The target was a YfcE family phosphodiesterase from Bacteroidota, with the sequence: MATSLTIFFYCCSRIVRRILALSDTHGYWDKALIPYIEAADEIWHAGDIGDLGPFLSWCNNKTLRMVWGNIDTINLRTLFSETLYFKCESLHVCMVHIAGKAHKHPQSVKAFLNQNPTDILVCGHSHMCQIAQNLPYSRWFINPGACGKEGFHRIRTAVQFAIKDAQLLNVEVIEFGKRALSL

The starting binder was a 123-residue nanobody (VHH), with the sequence: QVQLVESGGGLVQAGGSLRLSCAASGRTDGIRLVGWFRQAPGKERESVAAIELKGGSTHYADSVKGRFTISRDNSKNTVYLQMNSLKPEDTAVYYCAALVLVNTPDQEFDVYWGQGTQVTVSS

Computed backbone of the complex, before any changes:
Amino acid sequence: MATSLTIFFYCCSRIVRRILALSDTHGYWDKALIPYIEAADEIWHAGDIGDLGPFLSWCNNKTLRMVWGNIDTINLRTLFSETLYFKCESLHVCMVHIAGKAHKHPQSVKAFLNQNPTDILVCGHSHMCQIAQNLPYSRWFINPGACGKEGFHRIRTAVQFAIKDAQLLNVEVIEFGKRALSL
Amino acid sequence: QVQLVESGGGLVQAGGSLRLSCAASGRTDGIRLVGWFRQAPGKERESVAAIELKGGSTHYADSVKGRFTISRDNSKNTVYLQMNSLKPEDTAVYYCAALVLVNTPDQEFDVYWGQGTQVTVSS
Repeated sequence: MATSLTIFFYCCSRIVRRILALSDTHGYWDKALIPYIEAADEIWHAGDIGDLGPFLSWCNNKTLRMVWGNIDTINLRTLFSETLYFKCESLHVCMVHIAGKAHKHPQSVKAFLNQNPTDILVCGHSHMCQIAQNLPYSRWFINPGACGKEGFHRIRTAVQFAIKDAQLLNVEVIEFGKRALSL
Repeated sequence: QVQLVESGGGLVQAGGSLRLSCAASGRTDGIRLVGWFRQAPGKERESVAAIELKGGSTHYADSVKGRFTISRDNSKNTVYLQMNSLKPEDTAVYYCAALVLVNTPDQEFDVYWGQGTQVTVSS
């Protein structure tokens, strides 16, 4: 017979949280993001936000998590934190704009991660998309790259994934096209 | 949860003035930023002005700077948009939106929208 324990396991095994991670928009928000924003439950922005207006105009019933980056003004730094440490579906997430590369972090970041067990480390700043796992300071590292037009990156990117049963699933780099070249 | 209600829209001649109101109700203690947005027919929704409620900082789109003023009345949980020297190109549905801190330990934000109020500026 079906028991409350069987129903409980069925419900728990179907919990999925869909995440869109992006960074370094620098005030440019590509409309190609809209279907990914609509599909996500949470939007994580790893800093260098710039103008929030276009982004906010697309958000309905979304959880937003944002940190400020090195180009963000005092207004945004008052609204958001430099570092976020939070839980998402039983996983601990640390988000900070400047965290270096998957195997090489600034000392302040290493100190934080040593004191705060972290499953997912999310950052931006370098404008270079990097996804790695099984790392000394976290289980996963995600730099979604730059979504905006400012910087030296060749391709504008974001990263989407799902969290289910304490695992990252369907990790996908989204490519929006080349950064505009100036002459 | 937060509810936002816009009022004060209407028909006005070019050069005239209107004052829009955005009244907030519900759990308003988490509101951190209130912005005015507008959408003209066939155009994308665009930001117009914003006010940060903690520090009082304001921001304006270039197209409205010097003509529009955003302000607040904390005793009534209301944000205003004073629109002066109105032009036909200001014709749009005006929306207010709030960025709300809904989970302080995790610093989780949500965005809440009003239903909009029509502003029509005749030439």

The site on the target spanned Leu52 to Arg65 and Asn75 to Phe86, along with Lys31, and combined helices, strands and loops. The nanobody met it through its three CDR loops and several framework residues, numbered here sequentially along the chain. All structures and outcomes were computed, and none was confirmed by experiment. Each variant was built on and compared with the best design so far, called the reference.

Introduced into the starting binder, arginine in place of Pro105 was a neutral change for predicted binding. Neither residue made steady contact with the target from this CDR3 position, so the added charge apparently had no partner. The reference was unchanged.

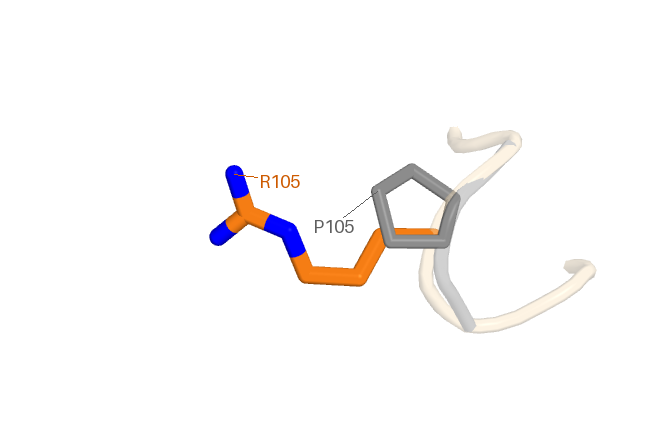
Arginine in place of binder Pro105, with no target residue near enough to draw; in the close-ups, old side chains are gray, new ones orange and target residues blue. The close-ups each come from a single predicted structure, whose polar contacts are dashed; the text counts only contacts that most of the models share.

The variant with arginine in place of Asp110, in CDR3, was greatly improved in predicted binding and became the reference. The aspartate had only grazed target Lys62 and Thr63, whereas the arginine formed a hydrogen bond to target Asn61. Its longer reach and hydrogen-bond donors probably suited this polar segment, despite the like charge of target Arg17 nearby.

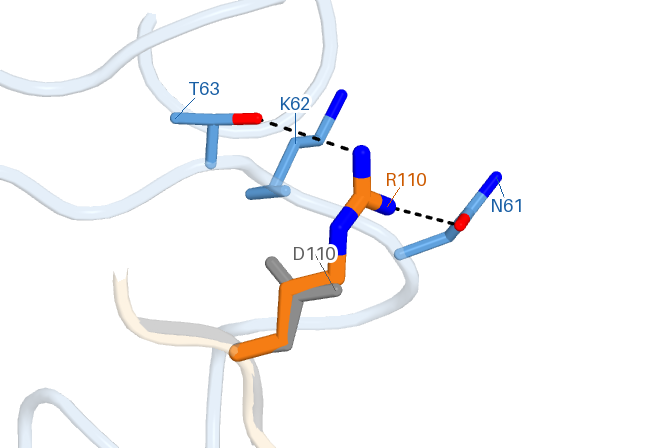
Arginine in place of binder Asp110, with target Asn61, Lys62 and Thr63.

Phenylalanine in place of Leu33, in CDR1, was flagged for a large predicted affinity loss and was not kept. The leucine had lightly touched target Leu56 and Leu79. The ring packed against target Leu56 and binder Arg32 reached target Leu79, but binder Arg110 lost its hydrogen bond to target Asn61. A local gain in packing may thus have disturbed the fit elsewhere.

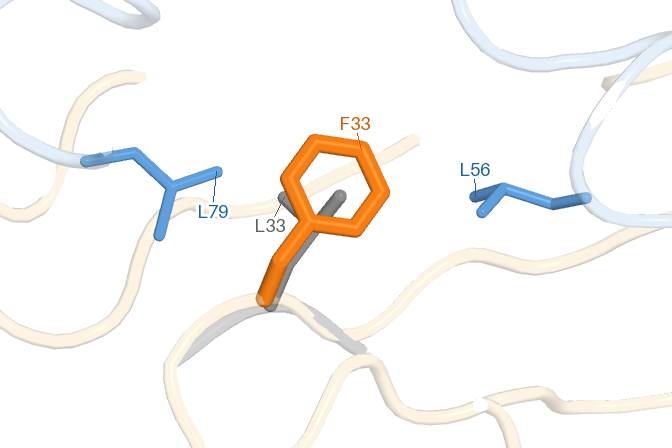
Phenylalanine in place of binder Leu33, with target Leu56 and Leu79.

Introduced into the reference, leucine in place of Phe109 was a predicted setback for binding and was dropped. This CDR3 residue kept its backbone hydrogen bond with target Leu64 and its packing on target Phe80, and added packing on target Leu64. Binder Arg32 and Leu33 gained contacts around target Leu79, while binder Asp106 lost its packing on target Phe86. These contacts did not clearly explain the decline.

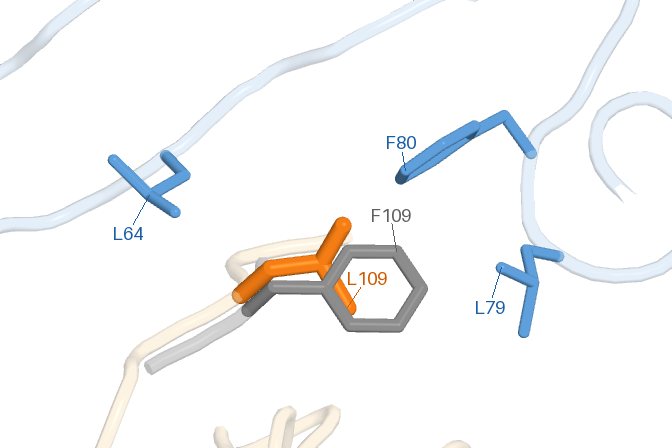
Leucine in place of binder Phe109, with target Leu64, Leu79 and Phe80.

The variant with alanine in place of Leu33 and glycine in place of Val111 was severely impaired in predicted binding and was discarded. Ala33 packed on target Leu79. In CDR3, Gly111 exchanged the valine's light contacts with target Leu56, Cys59 and Leu64 for a backbone hydrogen bond with target Asn61. Binder Phe37 and Ala97 settled against target Leu56, and binder Trp113 lost its hydrogen bond to the backbone of target Cys59. Shrinking two hydrophobic side chains may have shifted the interface, but their effects could not be separated.

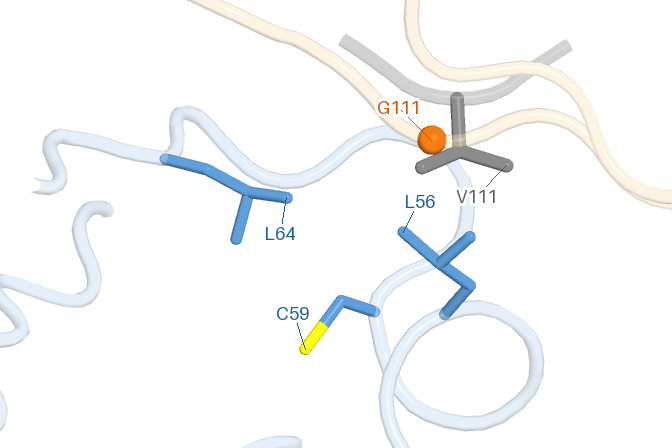
Glycine in place of binder Val111, with target Leu56, Cys59 and Leu64.

Aspartate in place of Ser57, together with isoleucine in place of Gln107, drew a flag for a large predicted affinity loss, and the reference stood. In CDR2, Asp57 touched target Asn75 without the serine's hydrogen bond. In CDR3, Ile107 still packed on target Leu84 but could not reproduce the glutamine's hydrogen bond to target Ser81. Either replacement, or both, could have been responsible.

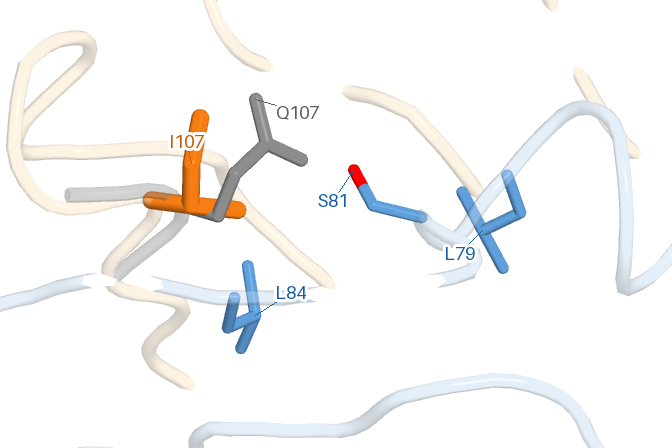
Isoleucine in place of binder Gln107, with target Leu79, Ser81 and Leu84.

Introduced on its own, isoleucine in place of Glu52 was an improvement for predicted binding and was carried forward. The CDR2 glutamate had rested against target Leu79, placing a charge beside a hydrophobic side chain. The isoleucine packed on both Leu79 and Asn75 of the target, while binder Leu33 and Lys54 gained packing on target Leu79 and Thr78, respectively. A nonpolar residue probably matched this helical surface better.

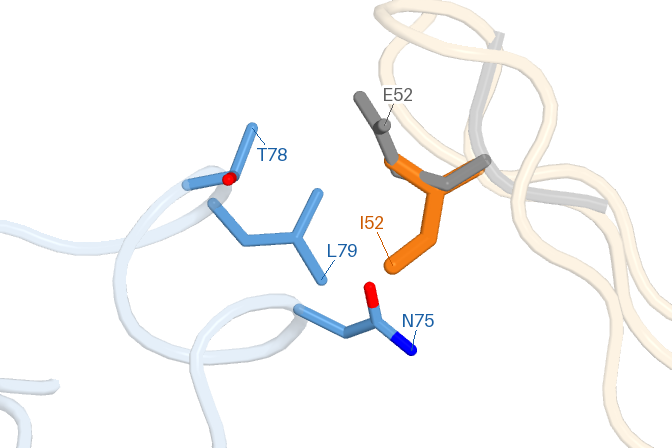
Isoleucine in place of binder Glu52, with target Asn75, Thr78 and Leu79.

The variant with arginine in place of Ser57 was essentially unchanged in predicted binding and was not adopted. The arginine traded the hydrogen bond to target Asn75 for packing on target Ile74 and Asn75, and binder Val111 lost its packing on target Cys59. The serine's hydrogen bond therefore appeared dispensable, at least when other contacts replaced it.

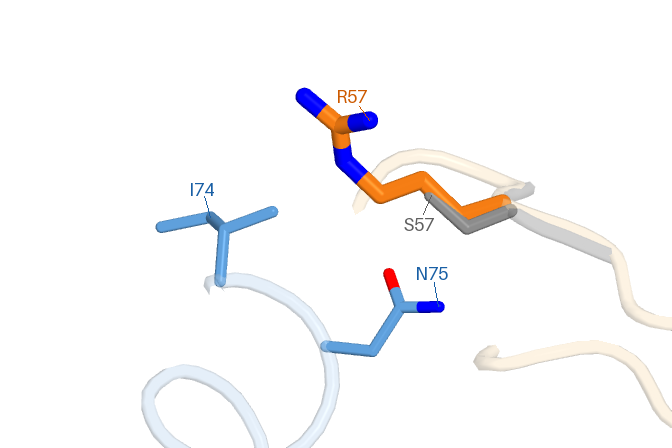
Arginine in place of binder Ser57, with target Ile74 and Asn75.

Tyrosine in place of Leu33, combined with threonine in place of Asp106, was flagged as having little expected effect on affinity, leaving the reference as it was. Tyr33 extended the leucine's contact with target Leu79 to target Leu52 and Leu56, while binder Lys54 lost its packing on target Thr78. In CDR3, Thr106 retained the backbone hydrogen bond to target Arg65 and the packing on target Phe86. Since a ring was tolerated at position 33 here, size alone seemed unlikely to explain the earlier phenylalanine result.

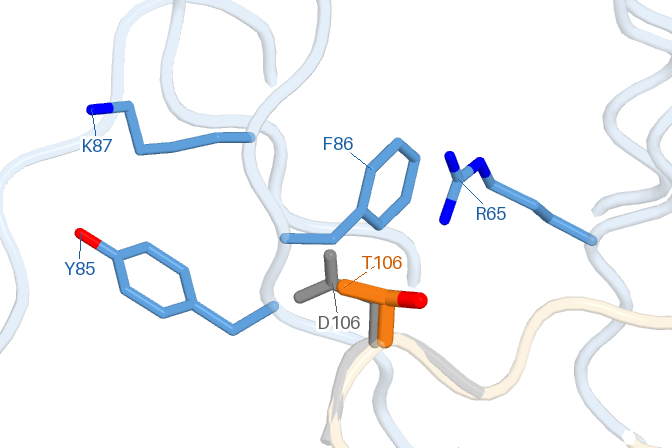
Threonine in place of binder Asp106, with target Arg65, Tyr85, Phe86 and Lys87.

Introduced singly, serine in place of Asp106 was neutral for modelled binding and was not retained. Packing on target Phe86 disappeared, but the backbone hydrogen bond to target Arg65 persisted, and binder Glu108 formed a salt bridge with that arginine. Position 106 seemed to depend more on its main chain than on its charge.

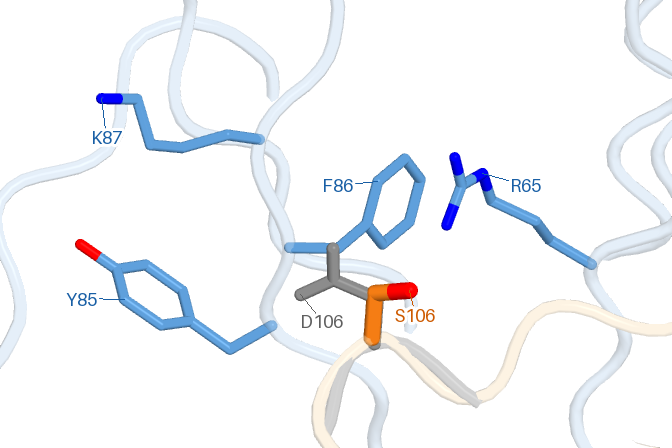
Serine in place of binder Asp106, with target Arg65, Tyr85, Phe86 and Lys87.

The variant with histidine in place of Ser57 and tyrosine in place of Pro105 was about level with the reference in predicted binding and did not displace it. His57 preserved the hydrogen bond to target Asn75 and added packing on it. Tyr105 only brushed target Tyr85, where the proline had made no steady contact. Both positions appeared to have room for a larger residue.

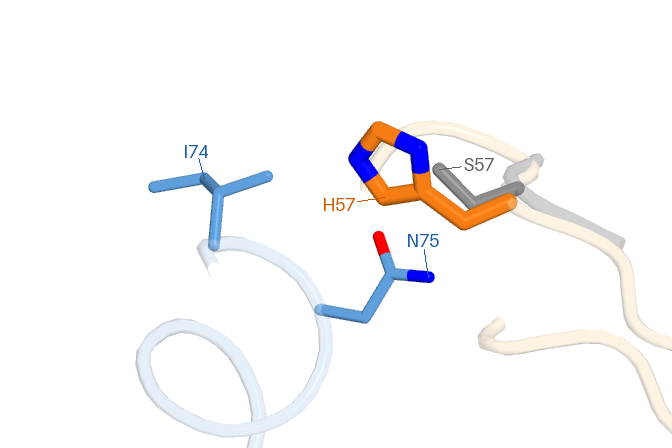
Histidine in place of binder Ser57, with target Ile74 and Asn75.

Lysine in place of Arg32, with leucine in place of Ile52, was flagged as likely to leave computed affinity unchanged, and neither was kept. In CDR1, Lys32 skimmed target Leu79 as the arginine had. Leu52 maintained packing on target Asn75 and Leu79 and also reached target Thr78. Each replacement conserved the chemistry of its position, consistent with the flat result.

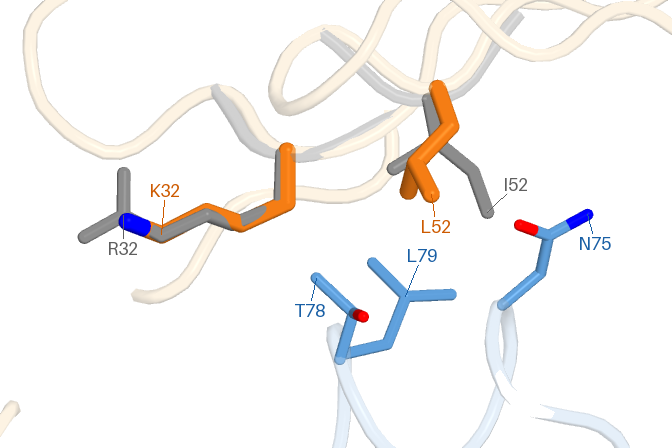
Leucine in place of binder Ile52 and lysine in place of binder Arg32, with target Asn75, Thr78 and Leu79.

Introduced together, glycine in place of Gln107 and methionine in place of Phe109 were an improvement for predicted binding, and this variant became the reference. Gly107 gave up packing on target Leu84 and only lightly touched it and target Leu64 and Arg65. Met109 kept the phenylalanine's backbone hydrogen bond with target Leu64 and its packing on target Leu64 and Phe80. Elsewhere, binder Leu99 and Val111 packed on target Leu56 and binder Ser57 on target Asn75, while contacts with target Gly53 and Cys59 were lost. The more flexible pair may have let CDR3 settle against the hydrophobic surface, though neither replacement could be credited alone.

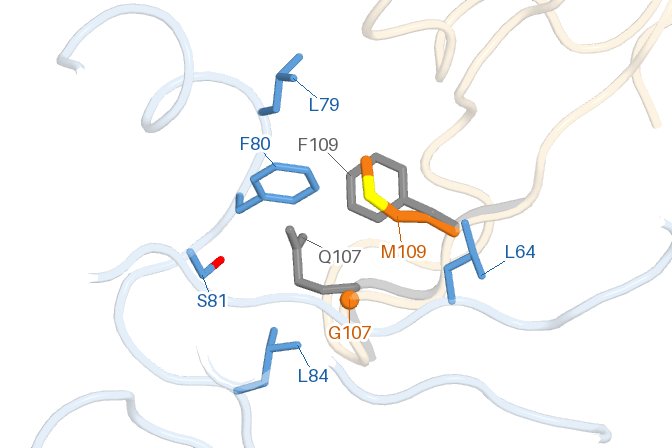
Methionine in place of binder Phe109 and glycine in place of binder Gln107, with target Leu64, Leu79, Phe80, Ser81 and Leu84.

The variant with histidine in place of Arg110 was unchanged in predicted binding, so the arginine stayed. Hydrogen bonds to target Asn61 and Thr63 gave way to a hydrogen bond to the backbone of target Lys62 and packing on target Thr63. This suggested that hydrogen bonding to the segment, or the absence of the original acid, mattered more than arginine itself.

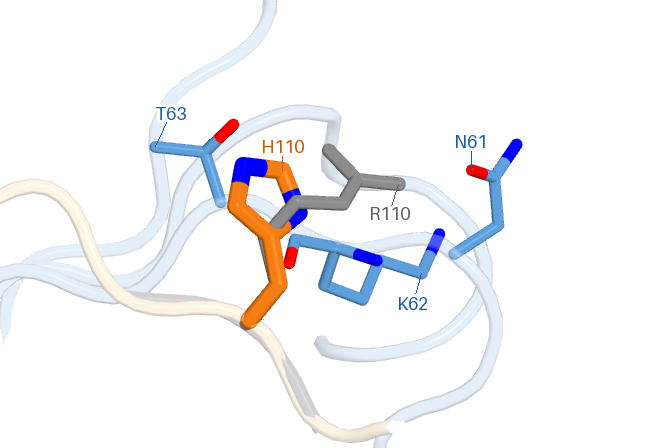
Histidine in place of binder Arg110, with target Asn61, Lys62 and Thr63.

Tryptophan in place of Leu99, in CDR3, was flagged for a large predicted affinity loss and was set aside. The leucine had packed on target Leu56 and Phe80. The indole also reached target Leu52, Phe55, Leu64 and Met66, while binder Lys54 lost its packing on target Thr78. The wider contact may have reflected crowding in a space better sized for leucine.

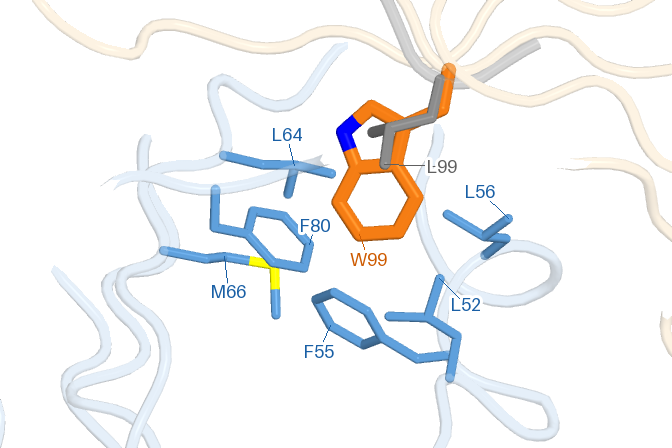
Tryptophan in place of binder Leu99, with target Leu52, Phe55, Leu56, Leu64, Met66 and Phe80.

Introduced as a pair, isoleucine in place of Gly107 and phenylalanine in place of Met109 were a setback for predicted binding and were not adopted. Ile107 packed on target Leu84, and Phe109 made the same contacts as the methionine. However, binder Leu99 and Val111 lost their packing on target Leu56, as did binder Ser57 on target Asn75. These contacts had arrived with the glycine and methionine, which supported an indirect effect of that pair on the fit.

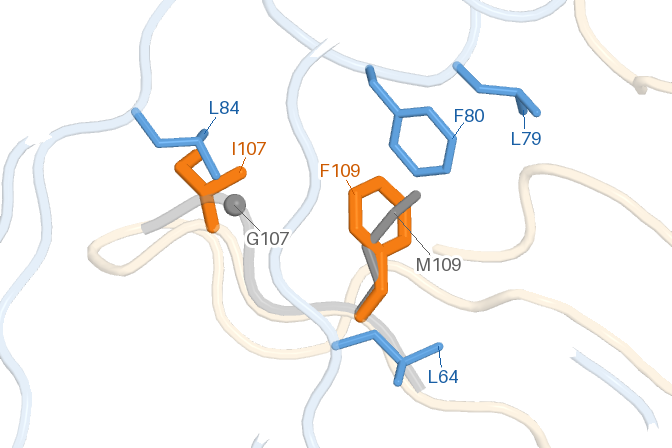
Phenylalanine in place of binder Met109 and isoleucine in place of binder Gly107, with target Leu64, Leu79, Phe80 and Leu84.

The best design overall carried Ile52, Gly107, Met109 and Arg110. It was predicted to bind far better than the starting nanobody, with a confidently modelled interface, and had the sequence: QVQLVESGGGLVQAGGSLRLSCAASGRTDGIRLVGWFRQAPGKERESVAAIILKGGSTHYADSVKGRFTISRDNSKNTVYLQMNSLKPEDTAVYYCAALVLVNTPDGEMRVYWGQGTQVTVSS

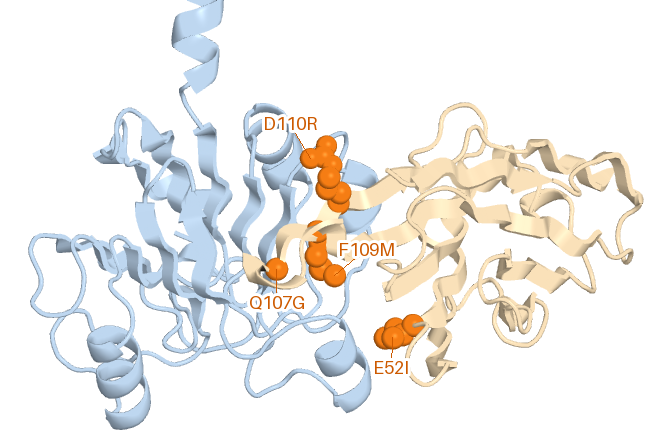
The final complex, with the target in pale blue, the binder in pale orange and the side chains that differ from the start as orange spheres.

For this target, the predictions favored moderately sized hydrophobic side chains against Leu56, Leu64, Leu79 and Phe80. The binder supplied these through Leu33, Leu99, Val111, isoleucine or leucine at position 52, and Met109 paired with Gly107. Backbone hydrogen bonds from binder positions 106 and 109 held CDR3 along the target strand at Arg65 and Leu64. Beside them, position 110 did best with arginine or histidine, able to hydrogen-bond to the target segment from Asn61 to Thr63. The framework added a salt bridge from Glu44 to target Lys31 and packing on target Ser57, although these residues were never varied. Binder positions 57, 105 and 106 accepted several side chains without gain.

The predictions disfavored the original acids at binder positions 52 and 110, as well as phenylalanine at 33, tryptophan at 99 and leucine at 109. Alanine at 33 with glycine at 111 also fared poorly, as did both combinations containing isoleucine at 107. Additional contacts at one position were a poor guide on their own, and the modelled site favored side chains that fitted while preserving the rest of the interface.